A minibinder against the kinase RsbW

A phenylalanine on one of the target's helices was the landmark of this site, which also held a hydrophobic patch, a group of acidic residues and flanking arginines. The target was the serine/threonine-protein kinase RsbW from Pseudonocardiaceae, possibly a single domain of it, and the binder was a helical minibinder of 70 residues. All structures and effects described here came from computation, and none was measured by experiment.

Target sequence: MTETQSEVSVEDEPRAPNNVEVRVAANLEQLSVLRAVAAHIAMREDFDLDAIADLKMAVDEVCSTLIMRATPGSTLTCRFQANGNDITVQATVLSDSDSTPSRESFGWRVLTTLTDTVNTWIAPASADPGGYLTHIELVKRRGSASG

Starting binder sequence: SVEEKLRILSILFRIIAALYYEAKELGYKTGDEEGFEKIKEILEKIYEALEPLRREYRRELRREERRRRR

That phenylalanine, Phe106, was met mainly by the binder's second helix. The first helix lay across the target's Met57, Val110 and Leu114 and reached its acidic Asp50, Asp54, Asp60 and Glu61. Each step applied one or two mutations to the working design, meaning the best design up to that point, and was judged against it.

Step 1. The binder was altered by L43W, at a second-helix leucine that had packed against the target's Phe106. Its predicted grip on the target was greatly loosened, and the mutation was dropped. No reliable binding pose emerged. Tryptophan can stack with phenylalanine, but its rigid double ring was probably too large for the space that leucine filled.

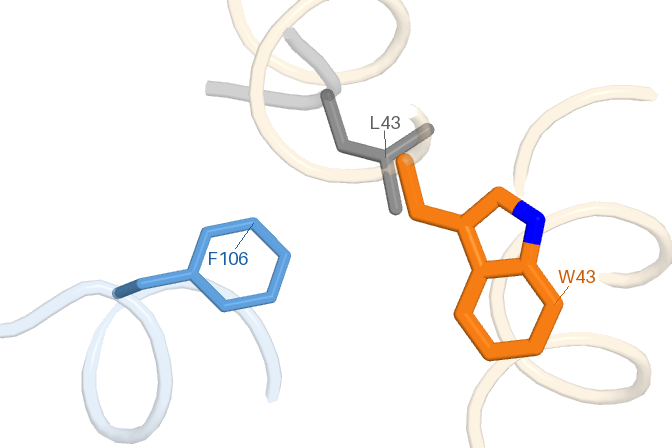
L43W beside the target's Phe106, with the old side chain in gray, the new one in orange and target residues in blue. In every panel, a dashed line is a polar contact in that particular model; some don't hold up in repeat predictions, and the text doesn't count them.

Step 2. L43M replaced the same leucine next to Phe106 with an unbranched side chain. The modelled interaction suffered, and leucine stayed. Met43 still touched Phe106, and the binder's Tyr47 gained packing against the target's Thr113, so the contacts did not explain the decline. Flexible methionine may have supported the ring less firmly than branched leucine.

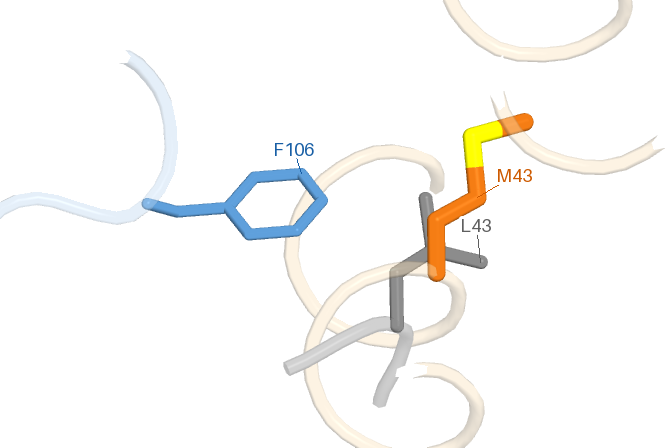
L43M and the target's Phe106.

Step 3. R14Y/A17L changed two first-helix residues. Arg14 had formed salt bridges with the target's Asp50 and Asp54, close to the like charge of Lys140, and Ala17 had rested on Leu114. The pair was predicted to disfavor binding and was not kept. The binder shifted, placing Tyr14 against Thr113, Leu17 against Val110, and its Phe13 against Phe106 and Arg109. Although its Lys24 gained packing on Asp60, its Tyr20 lost packing on Glu61, and its Tyr21 on Arg35 and Asp60. Either the lost salt bridges or the added bulk could have moved the helix.

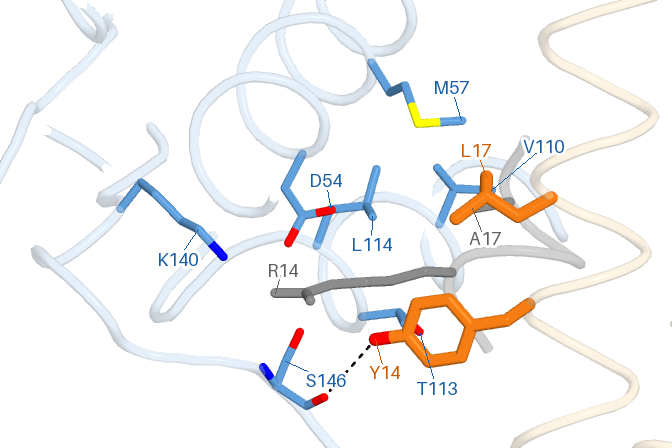
R14Y/A17L among the target's Asp54, Met57, Val110, Thr113, Leu114 and Lys140.

Step 4. I16R put a positive charge in the first helix, where isoleucine had only grazed the target's Phe106. With it, the computed complex seemed far more loosely bound, and the mutation was discarded. The binder had no dependable placement. Arginine may have been hard to accommodate between the hydrophobic ring and the target's own positive Arg109.

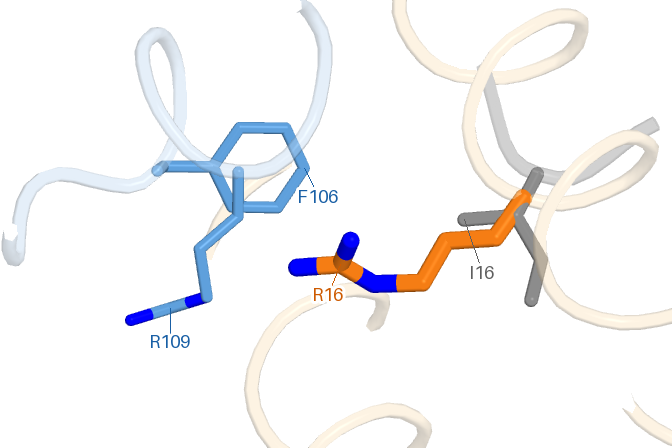
I16R near the target's Phe106 and Arg109.

Step 5. K24A/E44D shortened a side chain on each helix. Lys24 had made salt bridges with the target's Asp60 and Glu61 and a hydrogen bond with Ser64, while Glu44 had leaned on Phe106. The binder's predicted hold weakened sharply, and neither mutation was retained. No convincing pose was found. Alanine could make none of the lysine's polar bonds, which made it the likelier cause, though this step could not separate the two.

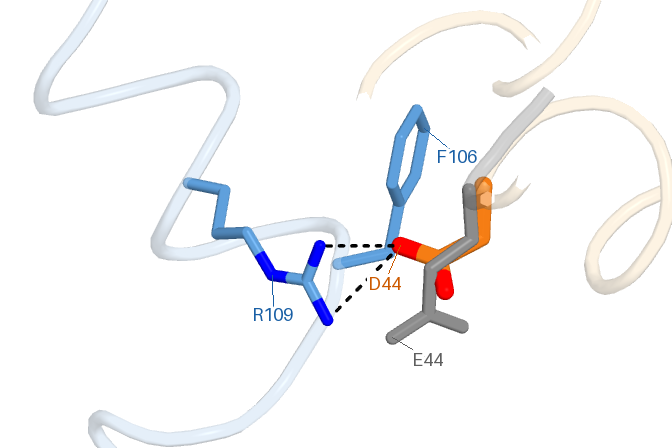
E44D with the target's Phe106 and Arg109.

Step 6. Y20L/L43Y removed an aromatic ring from the first helix and added one to the second. Tyr20 had hydrogen-bonded to the target's Glu61 and packed against Glu61, Phe106 and Val110; Leu43 had also touched Phe106. The modelled interaction suffered badly, so the working design stood. The variant's position on the target was uncertain. Leu20 lacked the hydroxyl and reach to link the acidic and hydrophobic patches, and Tyr43 may have crowded Phe106; either could have been responsible.

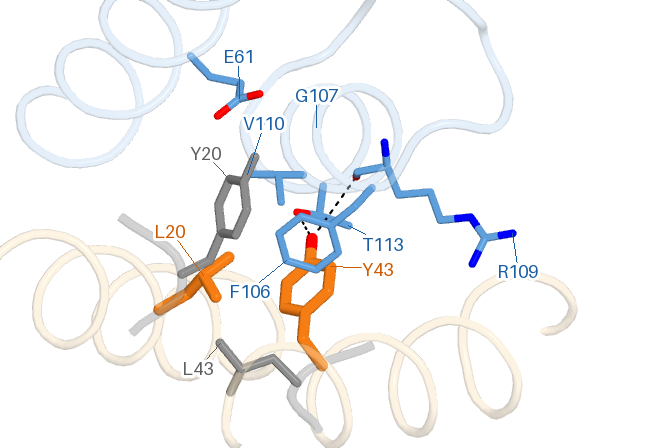
Y20L/L43Y with the target's Glu61, Phe106, Gly107, Arg109, Val110 and Thr113.

Step 7. L26I exchanged a first-helix leucine, which had no lasting contact with the target, for its isomer. It had a neutral influence on predicted binding and was not carried forward. Ile26 also stayed clear of the target, so the interface presumably had little way to register the change.

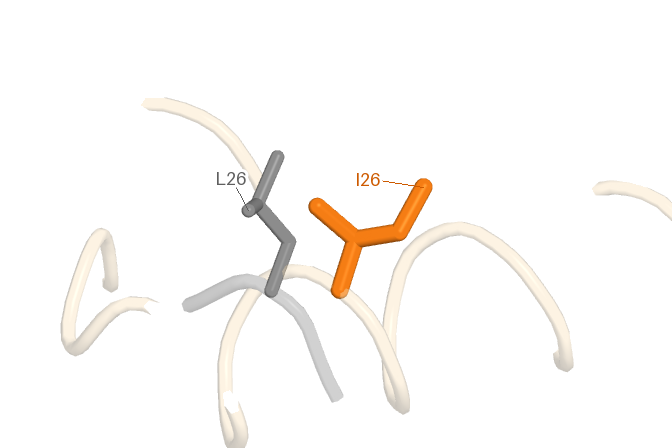
L26I, with no target residue near enough to be drawn.

Step 8. E25L/Y47H changed a residue on each helix. Glu25 had made no persistent target contact, while Tyr47 had packed against the target's Phe106 and Arg109 and hydrogen-bonded to Thr113. The computed complex seemed much more tightly bound, and this variant became the working design. Leu25 only brushed Arg35 and Asp60, and His47 kept the packing on Phe106 and Arg109 without the hydrogen bond. These contacts hardly accounted for so large a gain. Removing a negative charge near Asp60 may have helped, as may fitting a smaller ring beside Phe106, but neither mutation was tested alone.

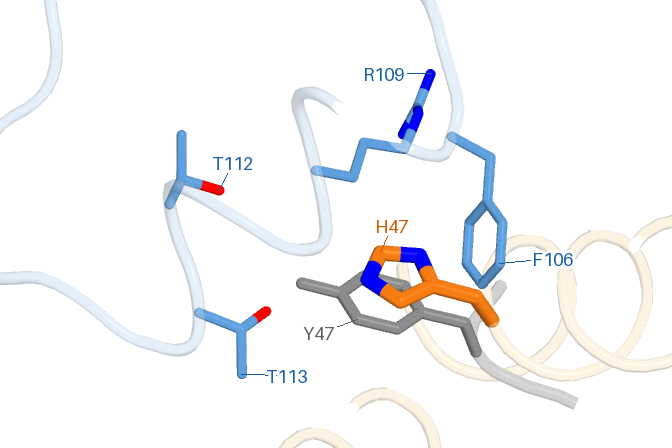
Y47H beside the target's Phe106, Arg109, Thr112 and Thr113.

Step 9. A17I enlarged the first-helix alanine that sat on the target's Leu114. The binder's predicted grip slackened, and alanine was retained. Ile17 reached Val110 and Thr113 as well as Leu114, and the binder's Phe13 gained packing on Arg109. However, its Lys40 and Leu43 came away from Phe106, and its Arg54 approached the like-charged Arg109. The larger side chain probably acted as a wedge, gaining local contact at the second helix's expense, which also fitted the shift seen with Leu17 in step 3.

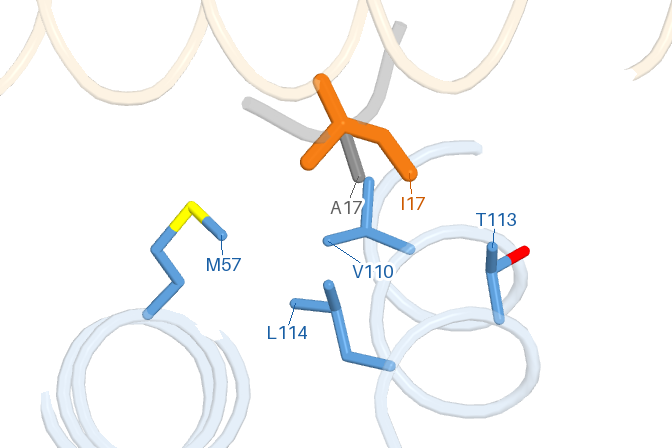
A17I against the target's Met57, Val110, Thr113 and Leu114.

Step 10. E44D, this time by itself, shortened the glutamate that lay against the target's Phe106. The modelled interaction was essentially unaffected, and Glu44 remained. Asp44 kept the packing and added a salt bridge to Arg109, perhaps too exposed to solvent to be worth much. This tolerance pointed to K24A as the source of the loss in step 5, although the working design had changed since then.

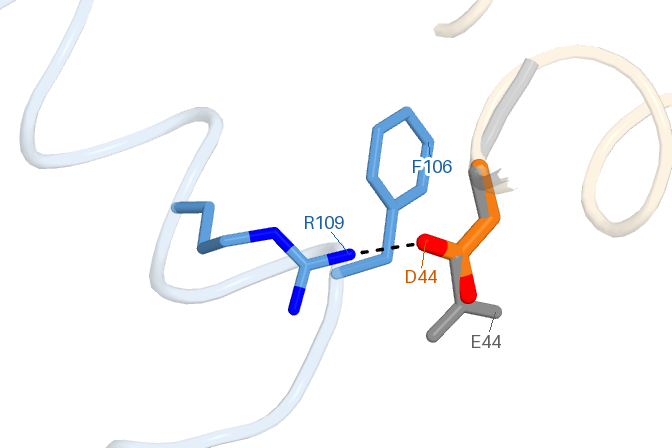
E44D next to the target's Phe106 and Arg109.

Step 11. K24Q/K40D replaced the lysine that bonded with the target's Asp60, Glu61 and Ser64, along with a second-helix lysine that packed on Phe106. Together they strongly disfavored binding in the prediction and were set aside. No trustworthy pose was obtained. Glutamine could offer hydrogen bonds but no charge to the acidic pair, and aspartate lacked the long hydrocarbon stem with which lysine can cover a ring. Their separate effects were unknown.

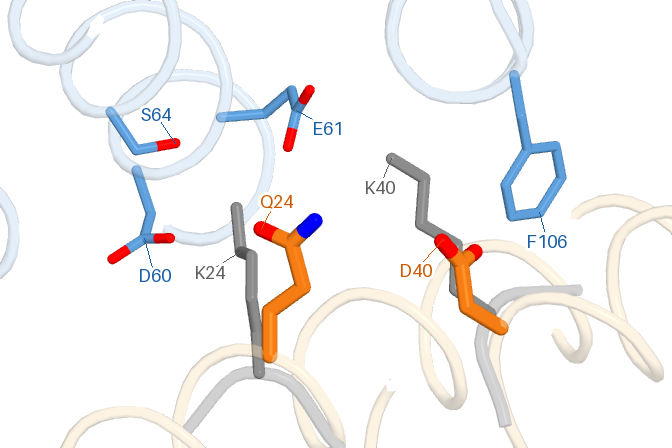
K24Q/K40D laid onto the earlier design's pose, with the target's Asp60, Glu61, Ser64 and Phe106.

Step 12. K24P/E44A again replaced the lysine facing the target's Asp60 and Glu61, and trimmed the glutamate beside Phe106. The modelled complex seemed much more loosely bound, and the working design was unchanged. The binder did not settle into a credible position. Proline removed the charge and probably disturbed the first helix, while Ala44 may have left Phe106 less covered. Every variant lacking Lys24 had fared very poorly, though each carried a second mutation.

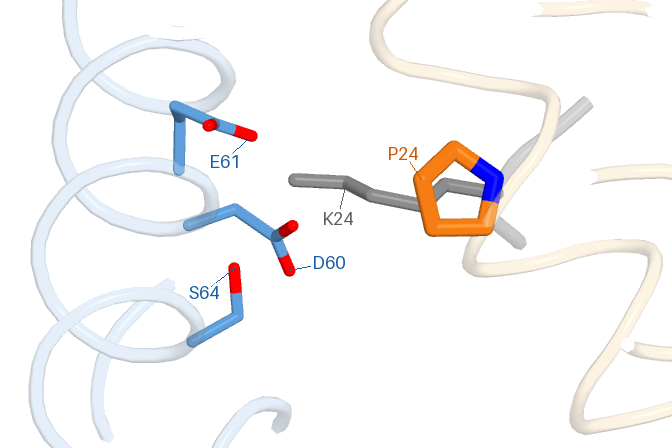
K24P laid onto the earlier design's pose, near the target's Asp60, Glu61 and Ser64.

Step 13. The binder was altered by L43Q/E44R, at neighboring residues that had both packed against the target's Phe106. Its predicted hold loosened drastically, and the pair was rejected. No pose could be assigned with confidence. Glutamine put a polar amide where leucine had offered hydrocarbon, and Arg44 brought positive charge near Arg109; either or both may have done the damage.

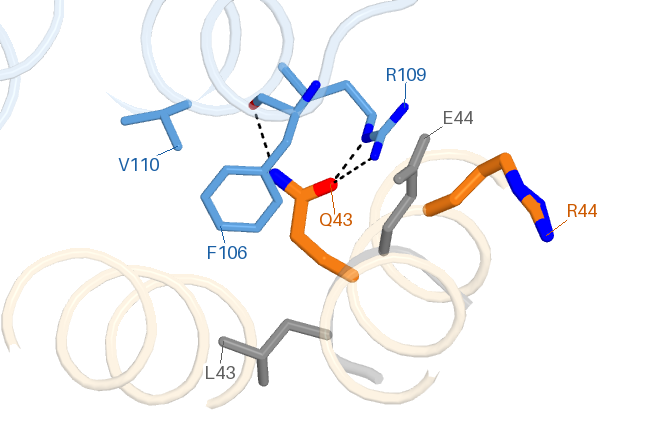
L43Q/E44R with the target's Phe106, Arg109 and Val110.

Step 14. Y28R replaced a first-helix tyrosine that had packed against the target's Leu28 and Leu31. The computed interaction benefited, and the mutation joined E25L/Y47H in the working design. Arg28 gave up that packing and formed a salt bridge with Asp60, despite lying near the target's Arg35, while the binder's Lys24 lost its hydrogen bond to Ser64. Additional positive charge at the acidic patch apparently outweighed these costs.

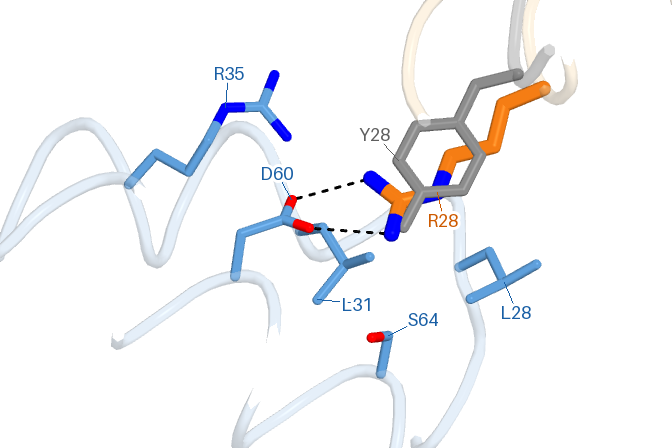
Y28R among the target's Leu28, Leu31, Arg35, Asp60 and Ser64.

Step 15. E48K reversed the charge of a second-helix glutamate that formed a salt bridge with the target's Arg109 in the working design. The influence on predicted binding was neutral, and the mutation was not adopted. Lys48 made no sustained target contact. The bridge had probably contributed little, and the flexible lysine could presumably turn away into solvent.

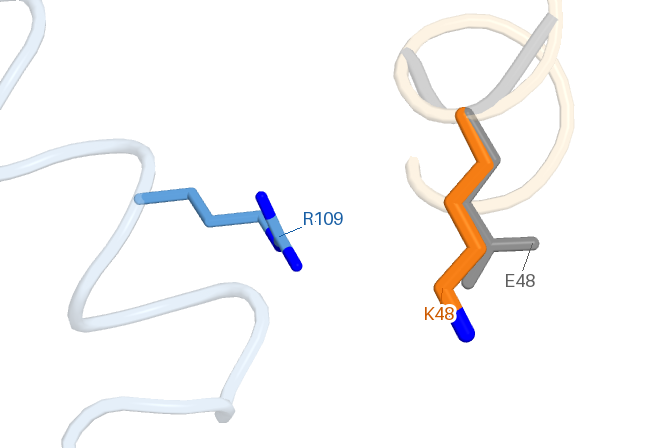
E48K and the target's Arg109.

Step 16. E41S shortened and neutralized a second-helix glutamate with no regular target contact. The modelled complex seemed just as tightly bound, and Glu41 was left in place. Ser41 likewise stayed off the target, which probably explained the indifference. Elsewhere, the binder's Arg14 gained a hydrogen bond to the backbone of the target's Asp50, without evident benefit.

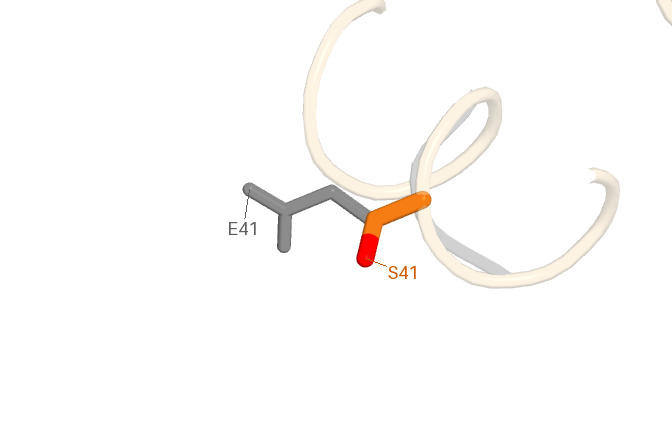
E41S, which had no target residue close enough to show.

Step 17. Y21F/L53I removed the hydroxyl from Tyr21, which had hydrogen-bonded to the target's Arg35 and packed against Arg35, Met57 and Asp60, and changed a second-helix leucine with no stable target contact. The binder's predicted grip stayed about as it was, and the pair was not taken up. Phe21 kept the packing without the hydrogen bond, Ile53 remained off the target, and Arg14 again reached the backbone of Asp50. The ring therefore seemed to matter more than its hydroxyl.

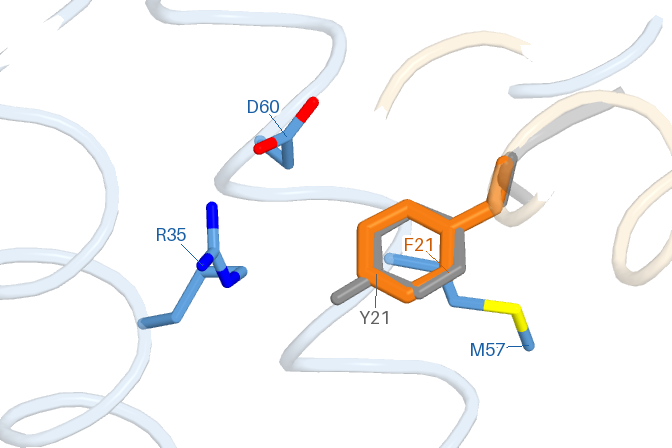
Y21F against the target's Arg35, Met57 and Asp60.

Step 18. E48N put a neutral amide in place of the glutamate paired with the target's Arg109. The computed interaction was effectively unaffected, and Glu48 stayed. Asn48 hydrogen-bonded to Arg109 instead. Together with step 15, this suggested that the position had little need of a negative charge.

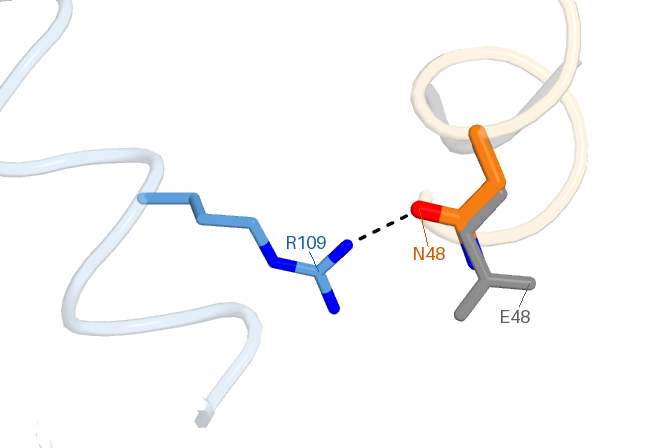
E48N beside the target's Arg109.

The best design overall carried E25L/Y28R/Y47H. It was predicted to bind far better than the starting binder, with a confidently modelled interface.

Final binder sequence: SVEEKLRILSILFRIIAALYYEAKLLGRKTGDEEGFEKIKEILEKIHEALEPLRREYRRELRREERRRRR

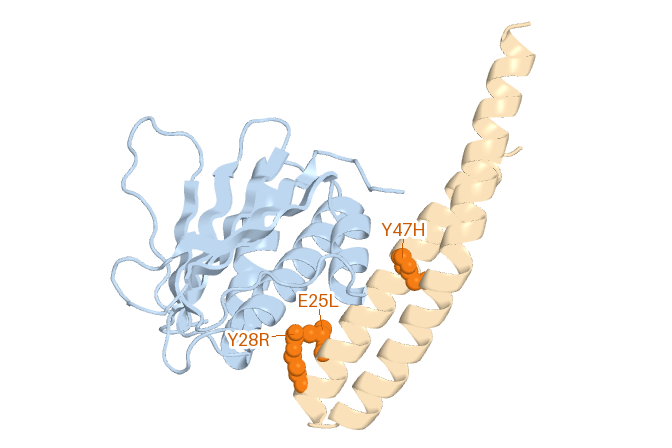
The whole final complex, with the target in pale blue, the binder in pale orange and the side chains that differ from the start as orange spheres.

The predictions favored a close hydrophobic fit around the target's Phe106, provided by the binder's Ile16, Tyr20, Leu43 and His47 and the stems of Lys40 and Glu44. Leucine was preferred at position 43, and a small residue at position 17, over the target's Leu114. Aromatic rings suited the first helix, with Tyr20 linking Phe106 to Glu61 and Tyr21 covering Met57, where the hydroxyl appeared dispensable. The largest predicted gain came from Leu25 and His47 together.

At the target's acidic residues, the predictions favored long, positive side chains: Lys24 for Asp60 and Glu61, Arg28 for Asp60 and, less certainly, Arg14 for Asp54. Salt bridges to Arg109 appeared optional, and binder positions 26, 41, 48 and 53 tolerated the substitutions tried. They weighed against arginine at position 16, extra bulk at 17 or 43 and, on the evidence of paired mutations, giving up Tyr20 or the charge of Lys24.